# Substitutions in a nanobody against a Nocardioides DUF1905 protein

The target is a DUF1905 domain-containing protein from Nocardioides, possibly just one domain of it. The site spans strands and loops, with several aromatic side chains among polar and charged ones.

Target sequence: MESAAAGGEPDGGGTWEFEAEPWPYETGSWVFVTLPEDVDEEVRLLSGPRRGFGSVRVEVSCGSSTWSTSVFPSADGFVLPLKAAVRRAELLEVGSPARFTLRLL

Starting nanobody: QVQLQESGGGLVQAGGSLRLSCAASGNTSSIEALGWYRQAPGKEREFVAAILGPGITNYADSVKGRFTISRDNAKNTVYLQMNSLKPEDTAVYYCASEDGRYWGQGTQVTVSS

Computed backbone of the complex, before any changes:
């Protein structure tokens, strides 16, 4: 089984596909995935100098959904928030891995 | 429209502490992340700390371990606890939204040696 951080290929300038498990922030309505370590490292490398809050604008695809958002830096790497509408549309559940495509904007 | 109001600035001796507050009001439901910048006279504005949603945080290297950002969602307020203050921390501190659209008017922090 290949690593969830498949690969940081420079083709297309910053697109990655990975598997990640949604996790909840405490008991609230916020749910995230954490980028796998090597995807995280490549996003940091390819997104250029940190600006603003250090977040990076991305387009994300999962199943039939595609949306724009930001990945936000944390102690454990970049985290990607999953909005309730996307979670409902794609049946994303805490503890169940899902496959994401992430593209730098 | 969103309004951001800072408070808690003042004069403090080196080694001391201050707590800044940023109260958000208005149509705040679209604002996922809030944070702090600071600007000293003659210098560029620089990032200090930010908080996403309930508690995902990020800090500038110069303040890690000394400053803590937190959020009270019930009060729609973000805090910056500043410990072990240094003269280099002297600046006007601004609360801002992630997209840079909304800014407070700033609160002065002065750290004397």
């Amino acid at each position: 089984m290949e690593s969830a951080a498949a690969g940081g290929e420079p083709d297309g300038g910053g697109t990655w596909e990975f598997e990640a498990e949604p996790w909840p922030y405490e008991t609230g309505s916020w749910v995230f995935v954490t980028l796998p370590e090597d995807v995280d490292e490549e996003v940091r490398l390819l997104s250029g100098p940190r600006r603003g809050f250090g977040s990076v604008r991305v387009e994300v695809s999962c199943g039939s959904s595609t949306w724009s958002t930001s990945v936000f830096p944390s102690a454990d790497g970049f985290v990607l928030p999953l909005k309730a509408a996307v979670r409902r549309a794609e049946l994303l559940e805490v503890g169940s891995p899902a496959r994401f495509t992430l593209r730098l904007l | 429209q969103v309004q951001l109001q800072e408070s808690g600035g003042g004069l403090v001796q080196a080694g001391g502490s201050l707590r800044l507050s940023c109260a958000a009001s208005g149509n705040t439901s679209s604002i996922e992340a809030l944070g702090w910048y600071r600007q000293a006279p003659g210098k560029e504005r620089e990032f200090v700390a930010a908080i996403l949603g309930p508690g995902i945080t990020n800090y500038a290297d110069s303040v890690k371990g000394r400053f803590t950002i937190s959020r009270d969602n019930a009060k729609n307020t973000v805090y910056l606890q500043m410990n072990s203050l240094k003269p280099e921390d002297t600046a006007v501190y601004y609360c801002a939204s992630e997209d840079g659209r909304y800014w407070g008017q700033g609160t002065q922090v002065t750290v004397s040696s």

Residues are numbered sequentially along each chain, not by an antibody scheme. All structures and binding changes here are computational predictions rather than experimental observations.

Initially, the binder's Ala33, Tyr37, Phe47, Ala50 and Glu98 surround target Phe53, while its CDR2 loop lies against target Tyr25, Trp30, Phe32 and Phe72. Each design alters the binder and is compared with the incumbent, the best design so far.

## Design 1

Q: What does N58S/S97V do in CDR2 and CDR3?

A: Predicted affinity falls sharply. Binder Asn58 hydrogen-bonds to the backbone of target Phe53 and packs against Phe72 and Pro73; the shorter serine gives up these interactions. Binder position 97 only grazes target Phe53 either way, so N58S is the likelier cause. The starting design remains the incumbent.

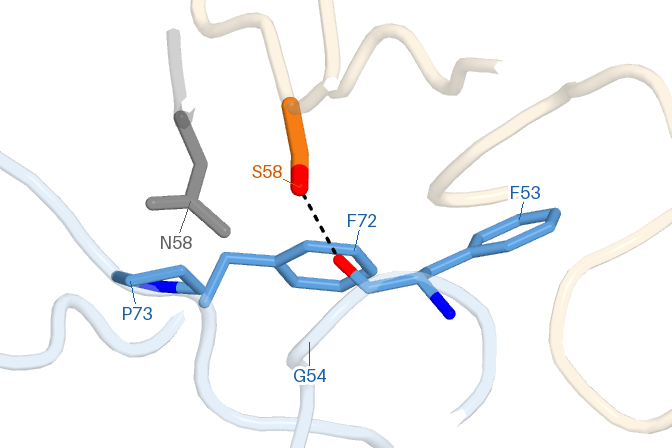
N58S near target Phe53, Phe72 and Pro73, with the old side chain gray, the new one orange and target residues blue. Throughout, dashed lines are the polar contacts of just the one model drawn; the text counts only contacts that most of the models share.

## Design 2

Q: How does G35L, in CDR1, fare?

A: It is predicted to destabilize the complex severely and is dropped. Binder Gly35 only brushes target Phe53, and with leucine no reliable binding arrangement emerges. There may be no room for a side chain here.

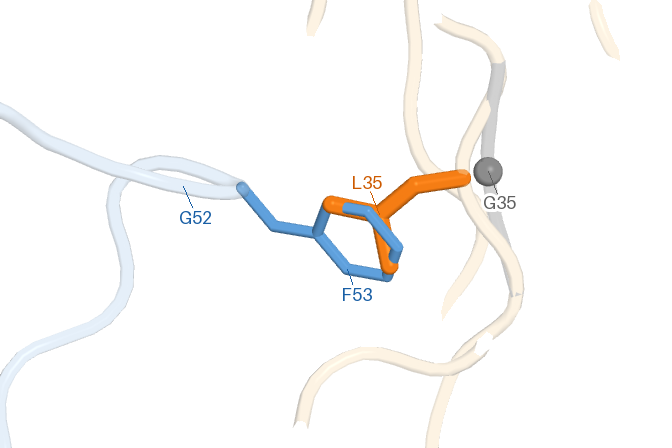
G35L, overlaid on the incumbent's pose, near target Gly52 and Phe53.

## Design 3

Q: What follows from A33M/S97W in CDR1 and CDR3?

A: Predicted affinity is essentially unchanged, so the incumbent stays. Binder Met33 extends alanine's contact with target Phe53 to Ser70 and Phe72, while binder Trp97 finds no lasting partner. The binder shifts, and its Glu98 loses target Phe53 and Ser55. Gains and losses may cancel.

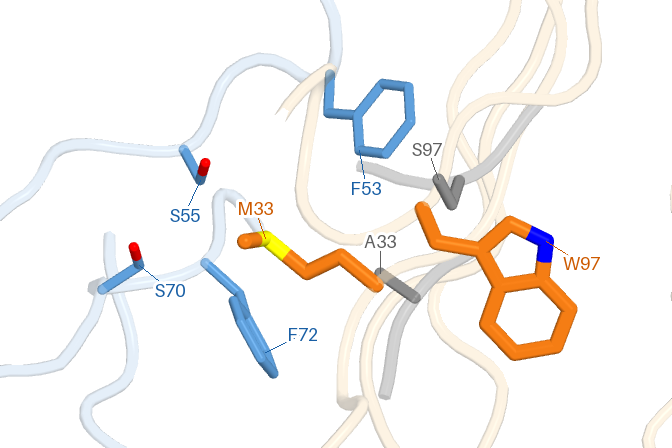
A33M/S97W with target Phe53, Ser55, Ser70 and Phe72.

## Design 4

Q: What does E32W/G53P do in CDR1 and CDR2?

A: The pair is predicted to stabilize the complex and becomes the incumbent. Binder Glu32 touches target Trp30 and forms a salt bridge with Lys83; tryptophan trades that bridge for packing against Trp30, Phe72, Pro81 and Lys83. Binder Pro53 meets target Trp30, Phe32 and Phe72, where glycine only skims Trp30. The binder repositions, bringing its Asp99 against target Arg57. Both new rings plausibly suit this aromatic patch, and proline may also stiffen the loop.

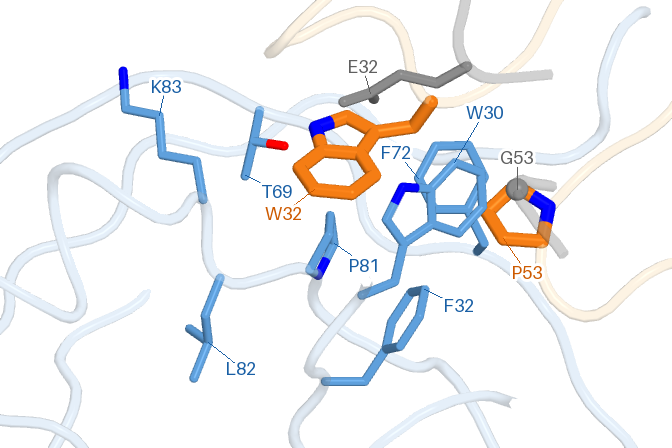
E32W/G53P with target Trp30, Phe32, Phe72, Pro81 and Lys83.

## Design 5

Q: How does G35N/D99F, in CDR1 and CDR3, compare?

A: It is predicted to weaken binding greatly and is discarded. No dependable pose remains. Asparagine may crowd binder position 35, as suspected for leucine, while D99F removes a negative charge beside target Arg57. Either could be responsible.

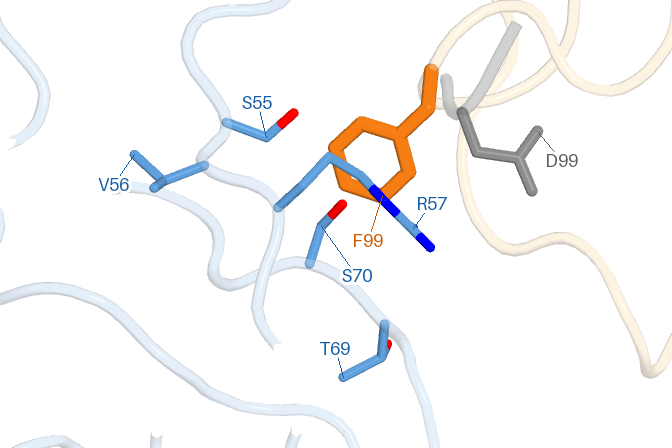
D99F, overlaid on the incumbent's pose, near target Ser55, Arg57 and Ser70.

## Design 6

Q: What comes of L52M/S97T in CDR2 and CDR3?

A: Predicted affinity rises, and both substitutions are carried forward. Binder Met52 keeps leucine's contacts with target Phe53 and Phe72 but loses Pro73, and binder Thr97 stays peripheral. Binder Ile56 picks up target Pro73 and Ser74, and binder Asn58 moves its hydrogen bond from the backbone of target Phe53 to that of Gly52. Flexible methionine may let CDR2 settle better, though its contribution is not isolated.

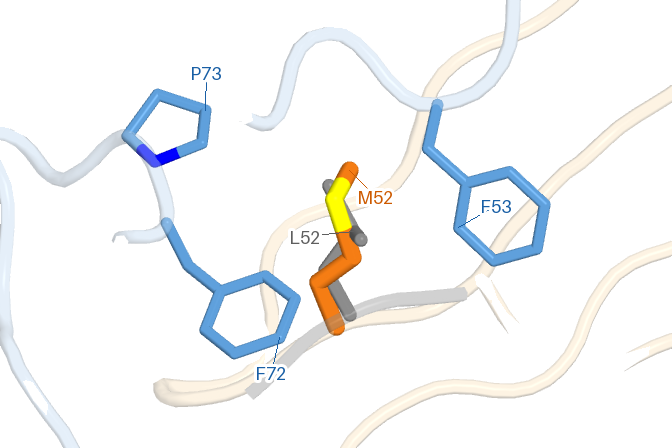
L52M with target Phe53, Phe72 and Pro73.

## Design 7

Q: What happens with W32L/P53G in CDR1 and CDR2?

A: Predicted affinity falls steeply, and the incumbent stands. Binder Leu32 retains target Trp30 and Phe72 but misses Pro81 and Lys83. Binder Gly53 scarcely reaches target Trp30, Phe32 and Phe72, which proline packs against. Thinner coverage of the aromatic patch probably accounts for the loss.

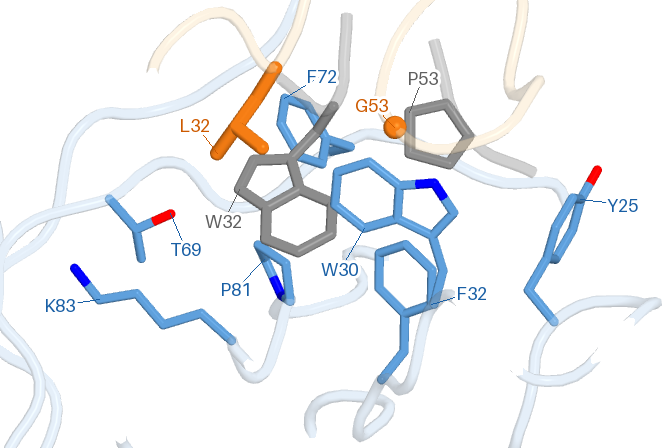
W32L/P53G with target Trp30, Phe32, Phe72, Pro81 and Lys83.

## Design 8

Q: What is the effect of P54I/E98L in CDR2 and CDR3?

A: The pair is predicted to destabilize the complex heavily and is set aside. In the incumbent, binder Pro54 rests on target Tyr25 and Ser74, and binder Glu98 on target Phe53, Ser70 and Phe72. The variant cannot be placed with confidence, so its contacts offer no explanation.

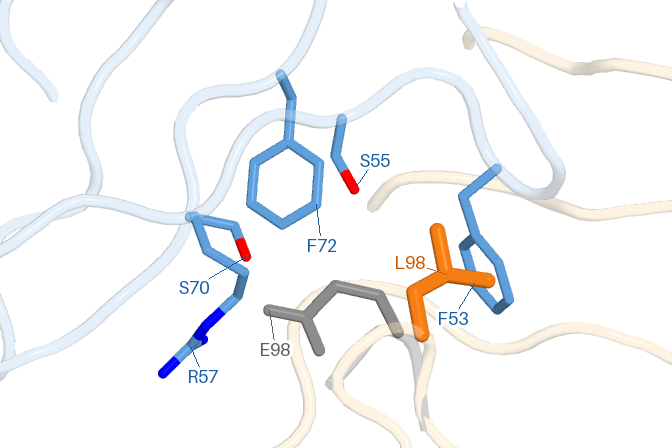
E98L, overlaid on the incumbent's pose, near target Phe53, Ser55, Ser70 and Phe72.

## Design 9

Q: How does CDR2 respond to P53V/G55A?

A: The change is predicted to weaken binding and is not kept. Binder Val53 holds target Trp30 and Phe32 but loses Phe72. Binder Ala55 lacks glycine's backbone hydrogen bond to target Tyr25. Both substitutions may disturb the loop's shape.

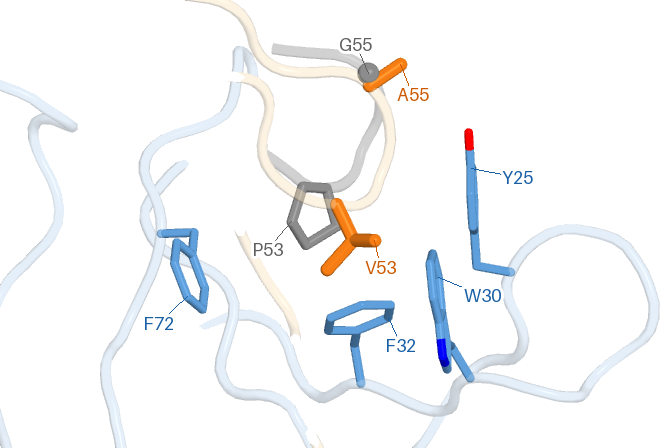
P53V/G55A with target Tyr25, Trp30, Phe32 and Phe72.

## Design 10

Q: What does S29G/D99G do in CDR1 and CDR3?

A: Predicted affinity falls, leaving the incumbent in place. Neither glycine keeps a steady contact. Binder Ser29 only grazes target Trp30, whereas binder Asp99 lies against target Arg57, so losing that acid beside a positive charge seems the likelier cost.

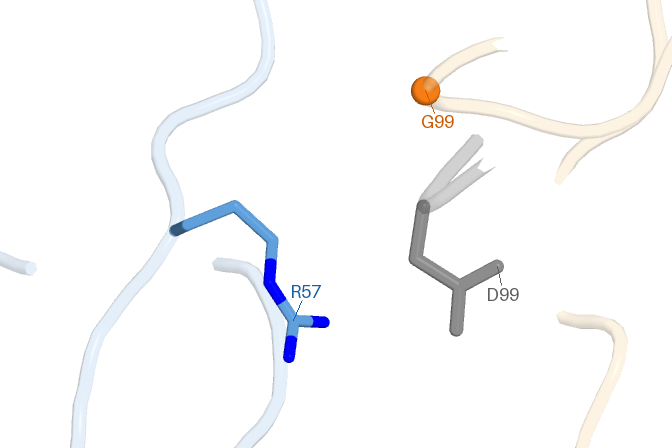
D99G near target Arg57.

## Design 11

Q: How does P53L/A96I, in CDR2 and CDR3, fare?

A: It is predicted to weaken binding substantially and is rejected. Like valine, binder Leu53 keeps target Trp30 and Phe32 but loses Phe72. Binder Ile96 packs more closely on target Phe53 than alanine does, yet binder Asp99 leaves target Arg57. The added bulk may nudge the loops out of place.

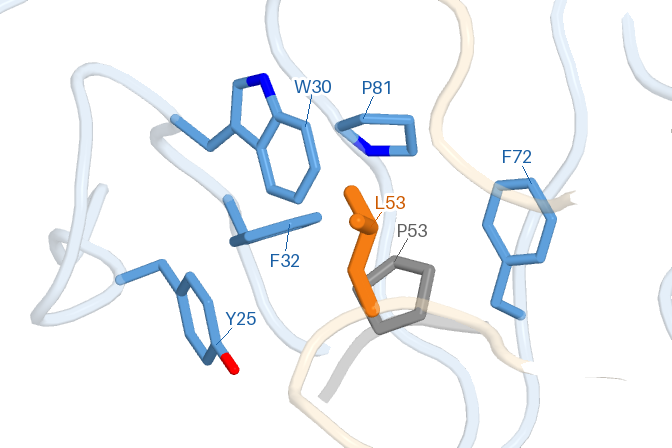
P53L with target Trp30, Phe32 and Phe72.

## Design 12

Q: What results from W32F/A96F in CDR1 and CDR3?

A: A large fall in predicted affinity rules it out. Binder Phe32 preserves tryptophan's contacts except with target Lys83. Binder Phe96, like alanine, hardly meets target Phe53, and binder Asp99 again loses target Arg57. These modest changes explain little, though both designs that enlarge binder Ala96 fare badly.

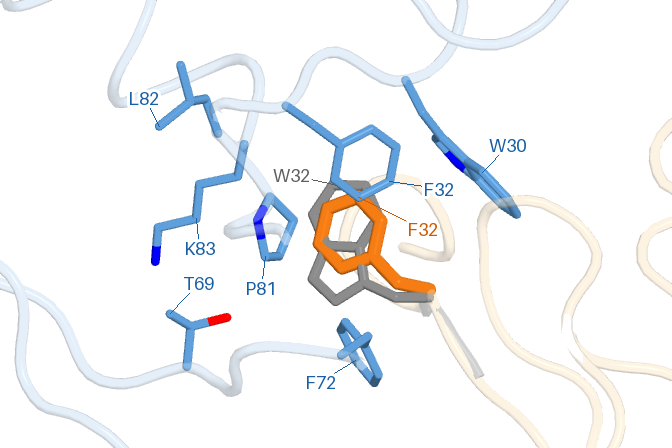
W32F with target Trp30, Phe72, Pro81 and Lys83.

## Design 13

Q: What does P53E do by itself in CDR2?

A: It is predicted to destabilize the complex severely, so proline stays. No credible pose is found. Binder Pro53 sits among target Trp30, Phe32 and Phe72, where a carboxylate would probably be costly to bury, and the loop also loses proline's constraint.

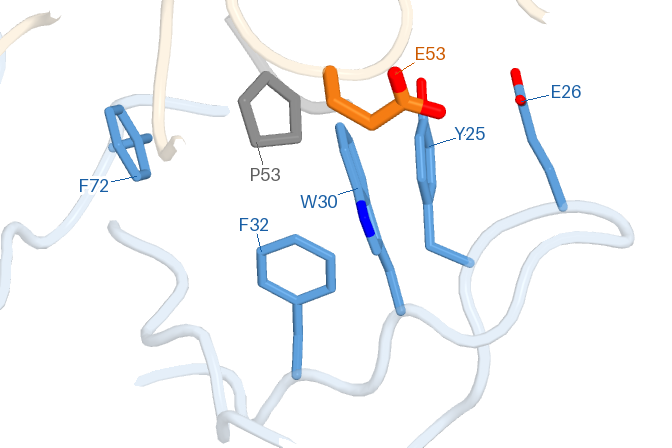
P53E, overlaid on the incumbent's pose, near target Trp30, Phe32 and Phe72.

## Design 14

Q: What is the effect of S30Q in CDR1?

A: Predicted affinity holds about level, and the substitution is not adopted. Binder Gln30 reaches target Lys83, which serine only brushes. Contact with a flexible, probably exposed lysine seems to add little.

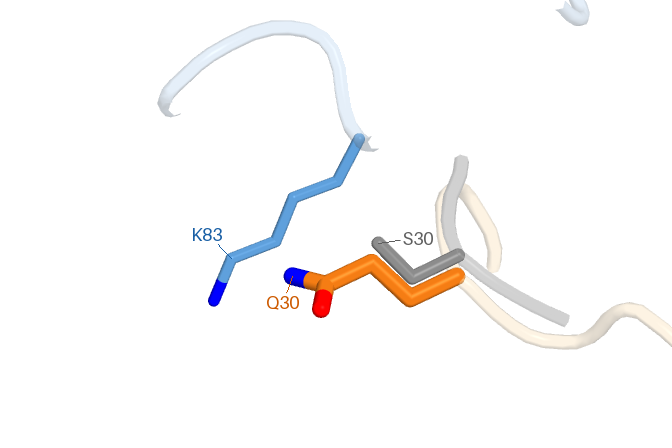
S30Q near target Lys83.

## Design 15

Q: How does W32D/M52L, in CDR1 and CDR2, compare?

A: The pair is predicted to weaken binding sharply and is dropped. Binder Asp32 forms a salt bridge with target Lys83 and keeps Phe72, but loses Trp30 and Pro81. Binder Leu52 regains target Pro73 while reversing part of an earlier accepted change. The salt bridge apparently cannot offset the combined cost.

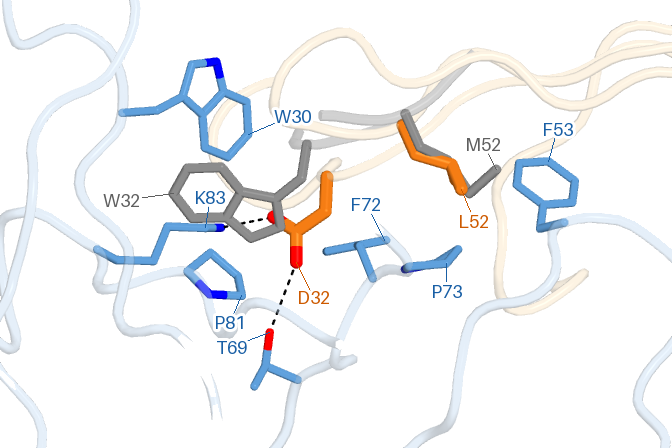
W32D/M52L with target Trp30, Phe72, Pro73, Pro81 and Lys83.

## Design 16

Q: What happens with W32A/E98D in CDR1 and CDR3?

A: Predicted affinity is about the same, so the incumbent stays. Binder Ala32 keeps target Trp30 and Phe72 but loses Pro81 and Lys83. Binder Asp98 retains target Phe53, loses Phe72 and hydrogen-bonds to Ser55 and Ser70. Those bonds may compensate, or tryptophan may matter less than its size suggests. Either way, it is dispensable in this pairing.

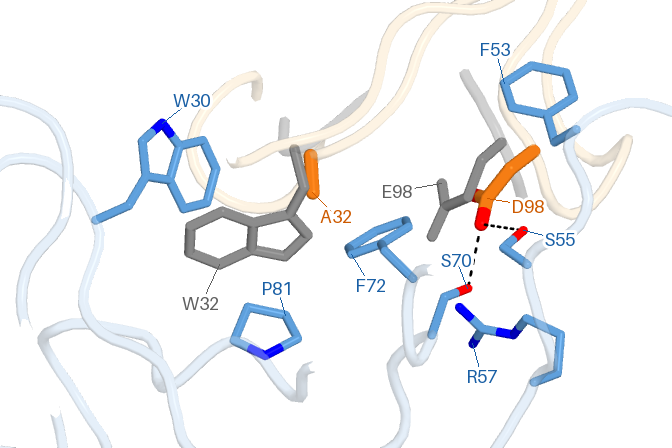
W32A/E98D with target Trp30, Phe53, Ser55, Ser70, Phe72 and Pro81.

## Design 17

Q: What follows from M52F/E98G in CDR2 and CDR3?

A: It is predicted to destabilize the complex greatly and is discarded. The incumbent's Met52 and Glu98 both touch target Phe53 and Phe72, and the variant has no trustworthy pose. A rigid ring may fit poorly at binder position 52, or glycine may leave a gap at 98.

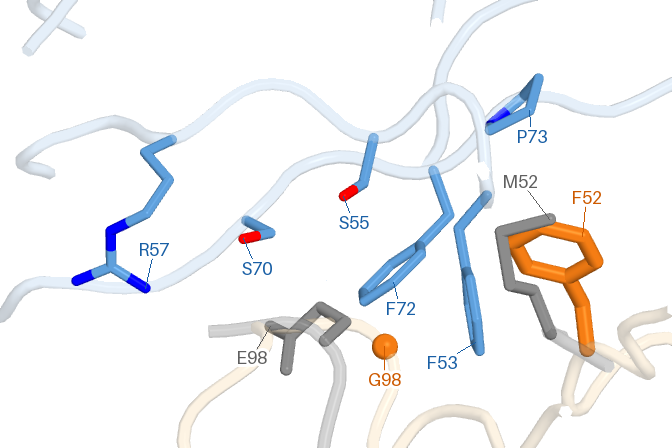
M52F/E98G, overlaid on the incumbent's pose, near target Phe53, Ser70 and Phe72.

## Design 18

Q: What does I31L/A50M do in CDR1 and CDR2?

A: Predicted affinity falls a long way, and neither substitution is kept. Binder Leu31 loses isoleucine's faint contact with target Trp30. Binder Met50 touches target Phe53, as alanine does, but binder Met52 loses that ring and binder Pro53 loses target Phe32 and Phe72. The longer side chain at 50 may displace its neighbours.

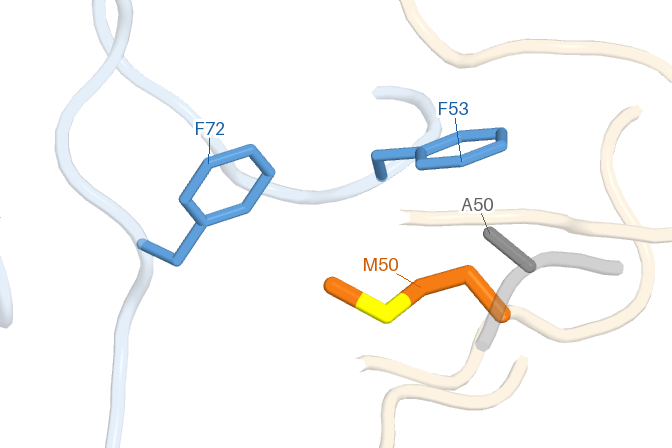
A50M with target Phe53 and Phe72.

## Design 19

Q: What does P54F do by itself in CDR2?

A: It is predicted to strengthen binding and becomes the incumbent. Binder Phe54 keeps proline's contacts with target Tyr25 and Ser74 and adds Trp23, Phe32 and Val79. Binder Met52 gains target Pro73, while binder Gly55 loses its backbone hydrogen bond to target Tyr25. The larger ring appears to fill a hydrophobic patch that proline leaves largely uncovered.

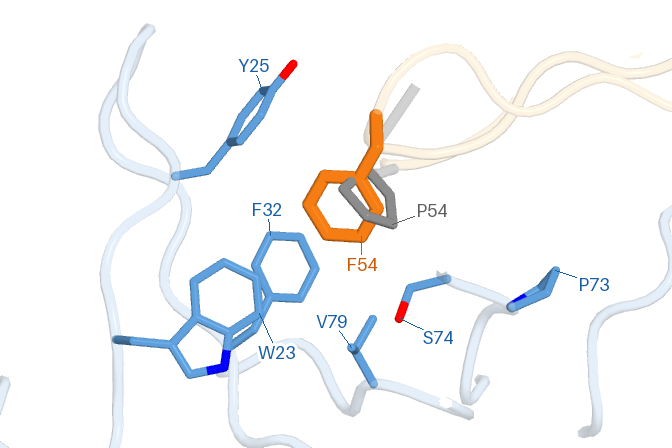
P54F with target Trp23, Tyr25, Phe32, Ser74 and Val79.

## What this target wants from a binder

Design 19 is the best overall, carrying E32W/L52M/G53P/P54F/S97T. Its interface is modelled with confidence, and its predicted affinity is far above that of the starting nanobody.

Final nanobody: QVQLQESGGGLVQAGGSLRLSCAASGNTSSIWALGWYRQAPGKEREFVAAIMPFGITNYADSVKGRFTISRDNAKNTVYLQMNSLKPEDTAVYYCATEDGRYWGQGTQVTVSS

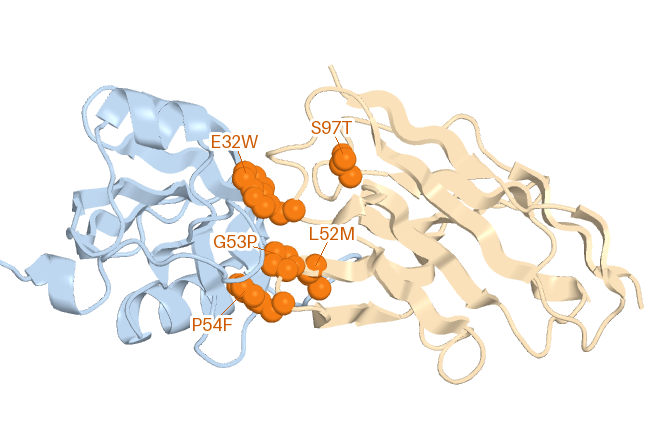
The whole final complex, with the target pale blue, the binder pale orange and side chains that differ from the start as orange spheres.

The predictions favor covering the target's aromatic residues with a well-fitted, nonpolar stretch of CDR2. This means flexible methionine at binder position 52 against target Phe53 and Phe72, proline at 53 among target Trp30, Phe32 and Phe72, and phenylalanine at 54 reaching target Trp23 and Val79. Only the gain from Phe54 is isolated by a single substitution. Tryptophan at binder position 32 extends the packing, though alanine does about as well when paired with Asp98.

Around target Phe53, the predictions favor keeping binder Gly35, Ala50 and Ala96 small, alongside the untested framework rings of Tyr37 and Phe47. They also favor asparagine at binder position 58 to hydrogen-bond with the target backbone, an acid at 98 near target Ser70, and aspartate at 99 beside target Arg57. These preferences rest mostly on paired substitutions.

The clearest things to avoid are bulk at binder position 35 and a negative charge at 53. Extra contacts alone, as with binder Gln30 or Met33, need not raise predicted affinity.